The target, Bacillus subtilis protein YwmC: AEKTETEAKAPANVAVLLDASGSMAKRIDGVSKFNSAKKEISKFASSLPEGTQVKMSVFGSEGNNKNSGKVQSCEAIRNVYGFQSFNEQSFLNSLNTIGPTGWTPIAKALNEAKSSFDQLDAKGEKVVYLLTDGEETCGGNPIKTAKELQKDNITVNVIGFDYKEGYKGQLNAIAKVGGGEYFPAYTQKDVEKIFTQQSLMLSK

The starting binder, a nanobody: EVQLVESGGGLVQPGRSLTLSCAASGFGTGILKGGWYRQAPGKQRELVAAILYDVTKYADSVKGRFTISRDNAKNSIYLQMNSLRPEDTALYYCAAREYGGRRDYWGQGTQVTVSS

The two are predicted to dock like this:
Amino acid sequence: AEKTETEAKAPANVAVLLDASGSMAKRIDGVSKFNSAKKEISKFASSLPEGTQVKMSVFGSEGNNKNSGKVQSCEAIRNVYGFQSFNEQSFLNSLNTIGPTGWTPIAKALNEAKSSFDQLDAKGEKVVYLLTDGEETCGGNPIKTAKELQKDNITVNVIGFDYKEGYKGQLNAIAKVGGGEYFPAYTQKDVEKIFTQQSLMLSK
Amino acid sequence: EVQLVESGGGLVQPGRSLTLSCAASGFGTGILKGGWYRQAPGKQRELVAAILYDVTKYADSVKGRFTISRDNAKNSIYLQMNSLRPEDTALYYCAAREYGGRRDYWGQGTQVTVSS
Repeated sequence: AEKTETEAKAPANVAVLLDASGSMAKRIDGVSKFNSAKKEISKFASSLPEGTQVKMSVFGSEGNNKNSGKVQSCEAIRNVYGFQSFNEQSFLNSLNTIGPTGWTPIAKALNEAKSSFDQLDAKGEKVVYLLTDGEETCGGNPIKTAKELQKDNITVNVIGFDYKEGYKGQLNAIAKVGGGEYFPAYTQKDVEKIFTQQSLMLSK
Repeated sequence: EVQLVESGGGLVQPGRSLTLSCAASGFGTGILKGGWYRQAPGKQRELVAAILYDVTKYADSVKGRFTISRDNAKNSIYLQMNSLRPEDTALYYCAAREYGGRRDYWGQGTQVTVSS
């Protein structure tokens, strides 16, 4: 038998960070942005290469979107699905009780993802998909945080779902310094297309 | 039981065309994701073409010459290979995942040899 290099490229390790702030309750085409995003994340994860480690965290899901709920909301980062092979039933069950509620702690969500990657003992690329409709509202510095992830070889991609600042706004800057790409989306179908293209890109 | 069976390989002269077929018997919900991979002797297996929903991806070396398609009425994935070159010589595998499935299934491969 001929000697072959058996260095197969390891599947990527993917963390999805979903915005659960109050603005994500807005409906587009009859479905809340939050529910649209949940559906498309599940479809994305189910299409990833076999062996991919998938993690999901939700941010801003507690408290309320008023000043009285800000502290609770800005500290609410929930790791609802830890790094593991994707199981659709387990994933959907983890999300059943979470709805869009509070504020937008993007920097804290990125730091939680970084900590989770630091604990992950696996080969392969480290990739974040941040899905949000708005900018940081909890006083953090998500651009600086994204740069720290990039220095650890963690790529930060951002999907701006109904995000009105566009390419001039914070979300594009987060993606650029995080070594990833900013993807504008305005409908659930846009989110589906972005994730489909990303799933194929991660297939090797 | 699920089986993927490739067909359509063979020996062809450079510049000619072949169509590879992959029948995914046992899929009950249709093909969600399909792909064609190839492995030449002494080389690692590489992705040639993939399809997920209505989006396709191709290796740079085959863009413009190869086309992947899917027909869920027949539970089949196809690879149309035009303008074949000697460097396309390889064992070609199909892979697929059905809707609601958790695993990719792989065929045993079909040989394509391009030479004078």

The site lay across two stretches of the target, a helix running into a loop at K43 to E50 and a helix around T196 and L200. From the binder's CDR2 loop, L52, Y53, V55 and K57 rested on the second stretch, while K33 in CDR1 and R97 and D104 in CDR3 hydrogen-bonded to the first. Numbering is sequential along each chain and follows no antibody scheme. All structures and binding effects here were computed, and none was measured.

## Design 1: Y53->R

The predicted grip of the Y53->R variant on the target tightened. Tyrosine had simply rested against target T196. Arginine hydrogen-bonded to it, formed a salt bridge with E192 and lay against K43 despite their shared charge. The polar contacts probably outweighed that repulsion, and this became the current lead.

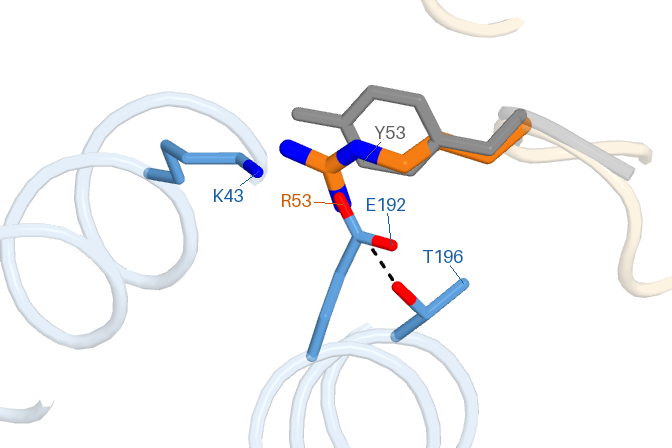
Y53->R, with the old side chain gray, the new one orange, and target K43, E192 and T196 blue. The close-ups each come from a single predicted structure, whose polar contacts are dashed; some don't hold up in repeat predictions, and the text doesn't count them.

## Design 2: K33->F and G101->S

With K33->F and G101->S, the modelled interaction lost strength against the current lead. Phenylalanine traded lysine's hydrogen bond to the target's S47 backbone for packing against L200 and S203, while the new CDR3 serine found no steady partner. The binder shifted, and its R53 lost packing. Neither mutation could be blamed alone, and the pair was dropped.

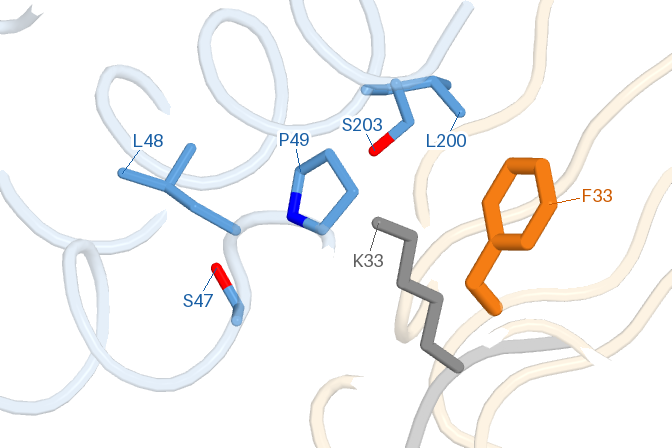
K33->F near target S47, L200 and S203.

## Design 3: K33->Y

K33->Y was predicted to weaken binding and was not kept. Tyrosine also exchanged the bond to target S47 for contact with L200 and S203. Again the binder moved and its R53 came away from target K43 and E192, suggesting that fitting the ring had a cost elsewhere.

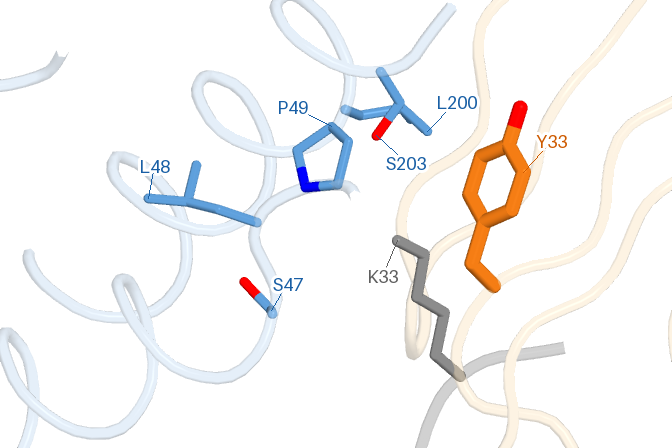
K33->Y near target S47, L200 and S203.

## Design 4: V55->I and K57->M

The model said V55->I with K57->M slightly strengthened the interface. Isoleucine kept valine's contacts with target T196, Q197 and L200 and also reached K193. Methionine gave up lysine's backbone hydrogen bonds and lay against target L200, M201 and K204. Broader nonpolar packing plausibly paid for those bonds and for the salt bridge that binder R53 also lost. Both mutations entered the current lead.

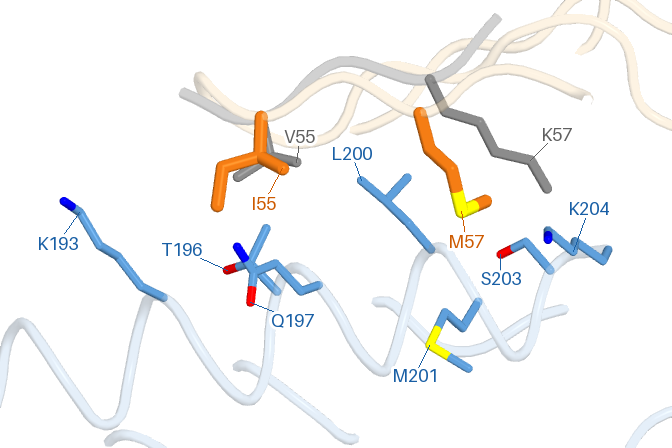
V55->I and K57->M with target K193, T196, Q197, L200, M201 and K204.

## Design 5: R53->W and R97->M

R53->W with R97->M was expected to weaken the complex greatly. Tryptophan touched target K43 and S47 but lacked the hydrogen bond to T196. Methionine could not replace arginine's bonds to the target backbone at S46 and L48, and the binder shifted. Either loss may have mattered, and both mutations were discarded.

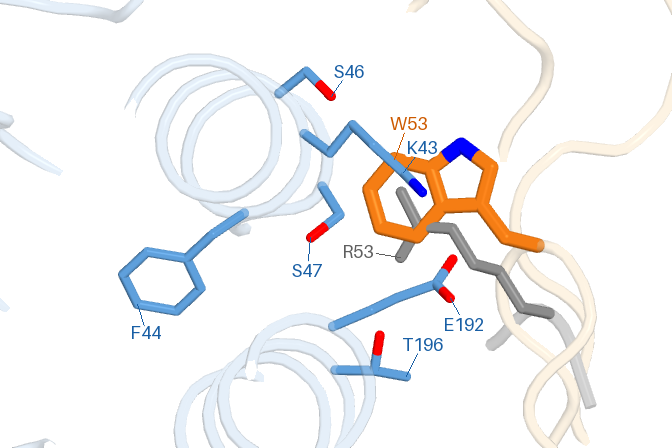
R53->W beside target K43, S47 and T196.

## Design 6: K33->Q and I55->T

The computed grip of the K33->Q, I55->T variant loosened sharply. Glutamine only grazed target S47, where lysine had made a hydrogen bond. The smaller, more polar threonine retained just T196 among isoleucine's target partners. The binder changed position, apparently less well held on both stretches, and the current lead stood.

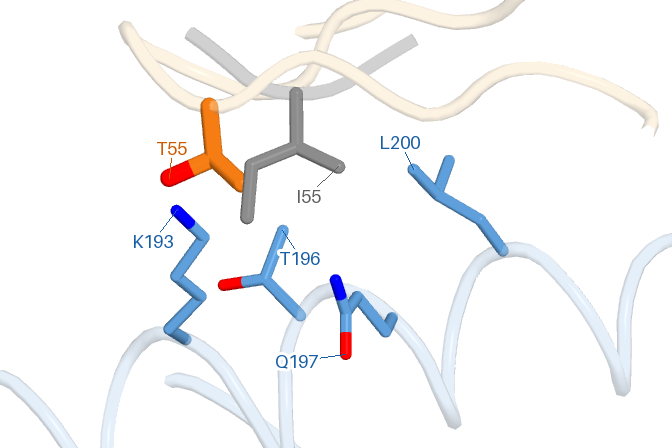
I55->T facing target K193, T196, Q197 and L200.

## Design 7: K33->F and E98->G

With K33->F and E98->G, the predicted interaction gained strength, and both were carried forward. Phenylalanine again met target L200 and S203, this time without displacing the binder. Position 98 made no lasting contact before or after, though glycine may have helped CDR3 settle. Both the accompanying mutation and the CDR2 sequence differed from design 2, so the gain could not be assigned to phenylalanine alone.

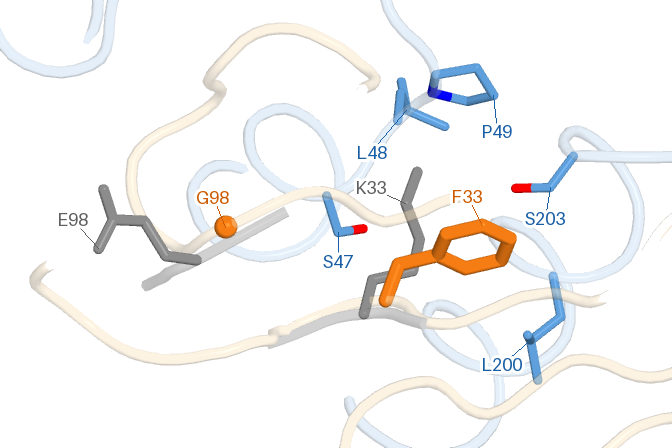
K33->F and E98->G with target S47, L200 and S203.

## Design 8: R53->Y

In the computational screen, R53->Y was predicted to weaken binding. The restored tyrosine leaned on target T196 without hydrogen-bonding to it or reaching K43. This echoed design 1 and suggested that arginine was useful even without its salt bridge, so it stayed.

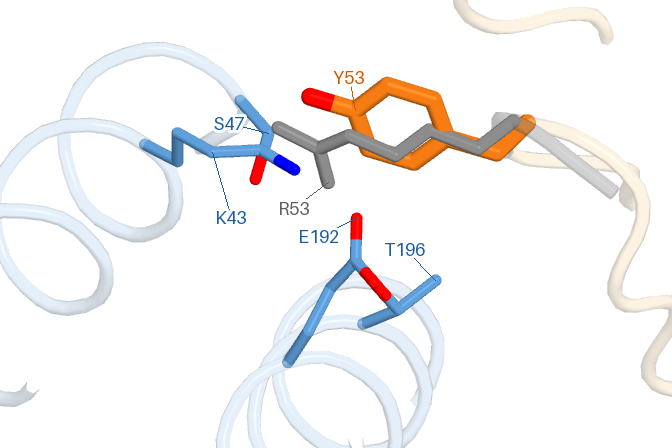
R53->Y beside target K43, E192 and T196.

## Design 9: R97->I and D104->R

According to the model, R97->I with D104->R greatly weakened the interface. Isoleucine's side chain could not hydrogen-bond to the target backbone at S47 and L48. Arginine at 104 removed a like-charge pairing with target E50 and reached P49 and S203, but the hydrogen bonds to E50 disappeared. The two effects could not be separated, and neither mutation was kept.

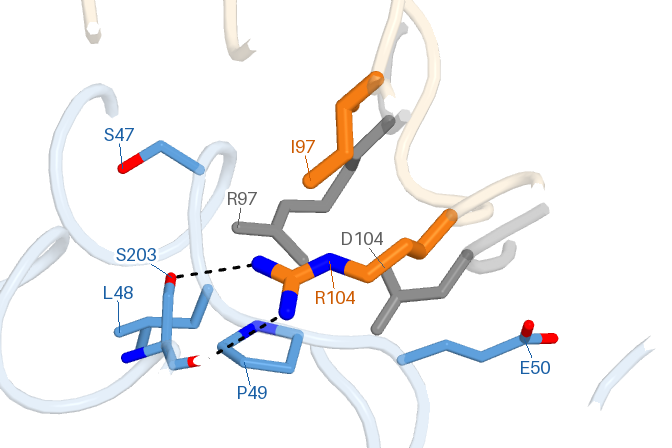
R97->I and D104->R with target S47, L48, P49, E50 and S203.

## Design 10: R53->D

R53->D was expected to leave the complex far weaker and was set aside. The short aspartate lost the contacts with target K43 and T196 and put a negative charge near E192. Repulsion probably added to the cost, and binder I55 also lost part of its packing.

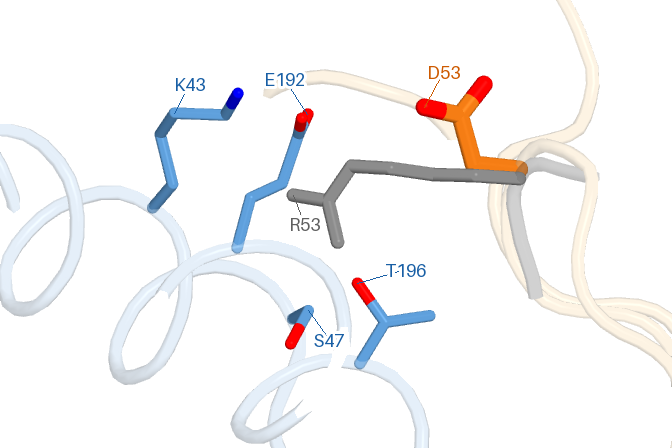
R53->D beside target K43, E192 and T196.

## Design 11: L52->Y

The modelled grip of the L52->Y variant loosened drastically, so leucine remained. It had sat among target S47, T196 and L200, spanning both stretches. Tyrosine may have been too bulky for that space, but the variant could not be placed reliably, leaving the explanation uncertain.

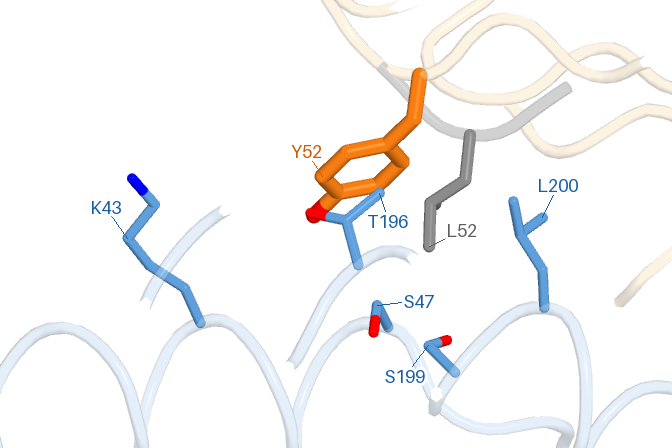
L52->Y with target S47, T196 and L200.

## Design 12: G101->T

The G101->T variant roughly kept the predicted strength of the current lead and did not replace it. Glycine had only brushed target S46, and threonine made no stable contact, as might be expected at the margin of an interface.

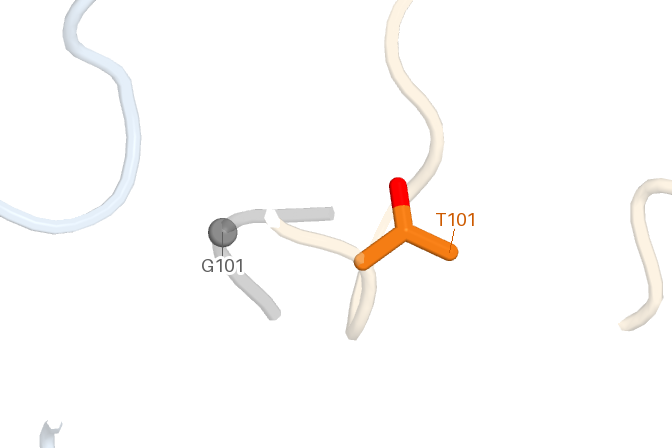
G101->T, with the old binder laid onto the new pose and no target residue near enough to draw.

## Design 13: M57->V

M57->V was predicted to weaken binding, and methionine was retained. Valine still touched target L200 but fell short of M201 and K204. Since both side chains are nonpolar, reach was the likely difference.

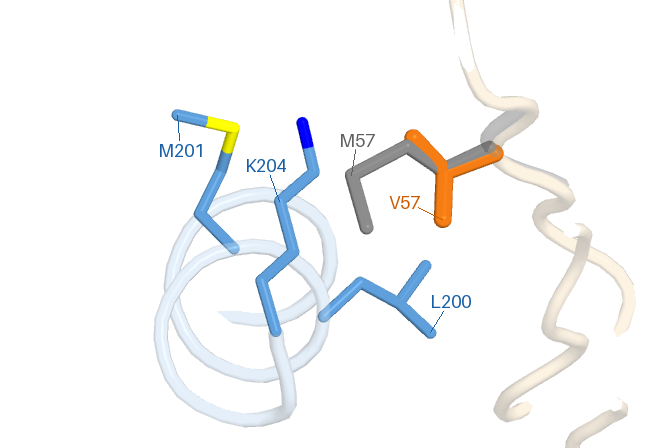
M57->V facing target L200, M201 and K204.

## Design 14: L52->I

The model said L52->I left the interface about as strong as before. Isoleucine lost target S47 but held T196 and L200, suggesting that the site tolerated different branching in an aliphatic side chain of the same size. The current lead kept leucine.

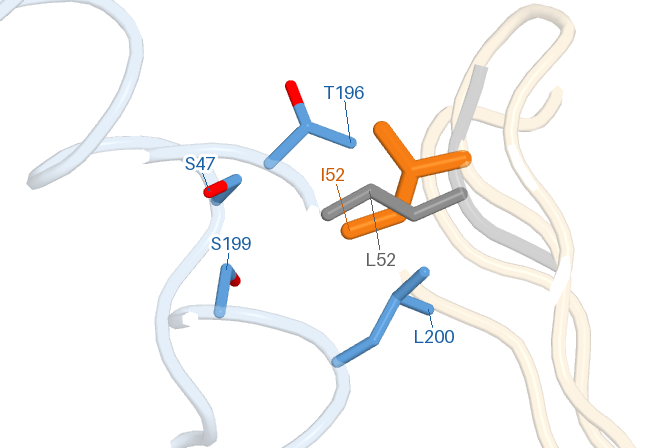
L52->I among target S47, T196, S199 and L200.

## Design 15: R53->G

R53->G was expected to weaken the complex and was not adopted. Removing the side chain removed the contacts with target K43 and T196. The penalty was smaller than with aspartate, supporting the inference that negative charge here cost more than an empty space.

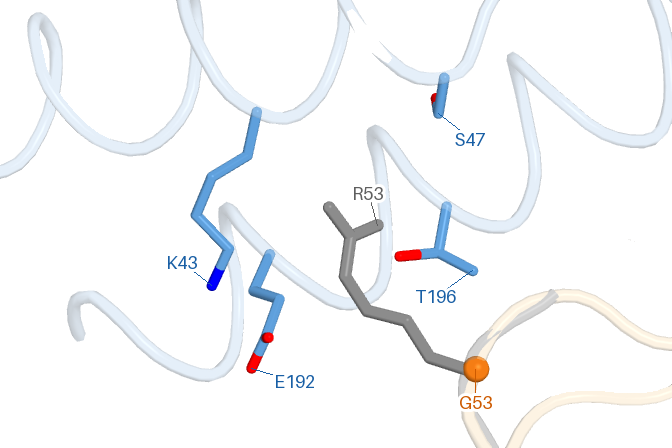
R53->G beside target K43, E192 and T196.

## Design 16: I55->V

The predicted grip of the I55->V variant loosened. One carbon smaller, valine held target T196 and L200 but let go of K193 and Q197. This reversal suggested that isoleucine's wider coverage of the helix mattered, and it stayed in the current lead.

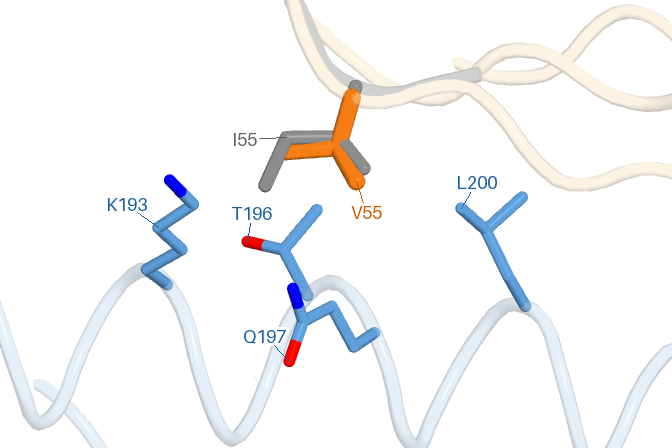
I55->V facing target K193, T196, Q197 and L200.

## Design 17: L32->N and I55->V

With L32->N and I55->V, the computed interaction stayed about level with the current lead. Valine again missed target K193 and Q197, while asparagine in CDR1 only skimmed S46 and S47, where leucine had rested on S47. Comparison with design 16 suggested that asparagine offset the cost of valine, though its contacts did not explain how. The pair was not carried forward.

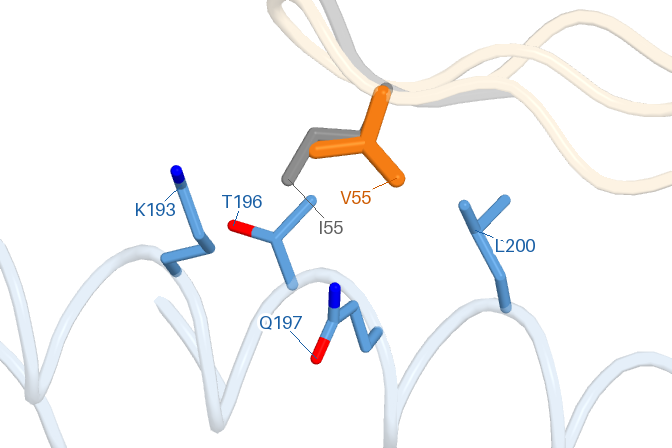
I55->V with target K193, T196, Q197 and L200.

## What the target wanted

Design 7 was the best overall, with a confidently modelled interface and far better predicted binding than the start. It carried K33->F, Y53->R, V55->I, K57->M and E98->G.

Its sequence: EVQLVESGGGLVQPGRSLTLSCAASGFGTGILFGGWYRQAPGKQRELVAAILRDITMYADSVKGRFTISRDNAKNSIYLQMNSLRPEDTALYYCAARGYGGRRDYWGQGTQVTVSS

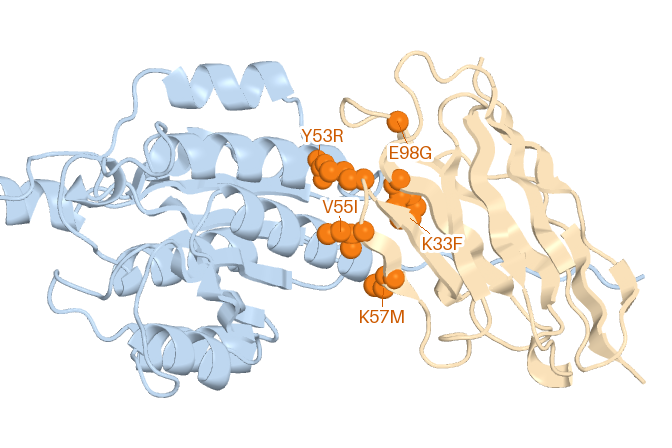
The final complex, with the target pale blue, the binder pale orange and the side chains changed from the start as orange spheres.

The predictions favored a nonpolar cluster around target L200, built from leucine or isoleucine at binder position 52, isoleucine at 55 and the long methionine at 57. Phenylalanine at 33 joined that cluster, but was favored only alongside G98, I55 and M57. Around it they favored hydrogen bonds, from binder R53 to target T196 and, on the less direct evidence of paired mutations, from binder R97 and D104 to the target's S47 to E50 stretch.

They argued against tyrosine at 52, against replacing R53, especially with an acid, and generally against shorter side chains at 55 and 57. Nonpolar residues at 97 also looked unfavorable, although they were never tested alone.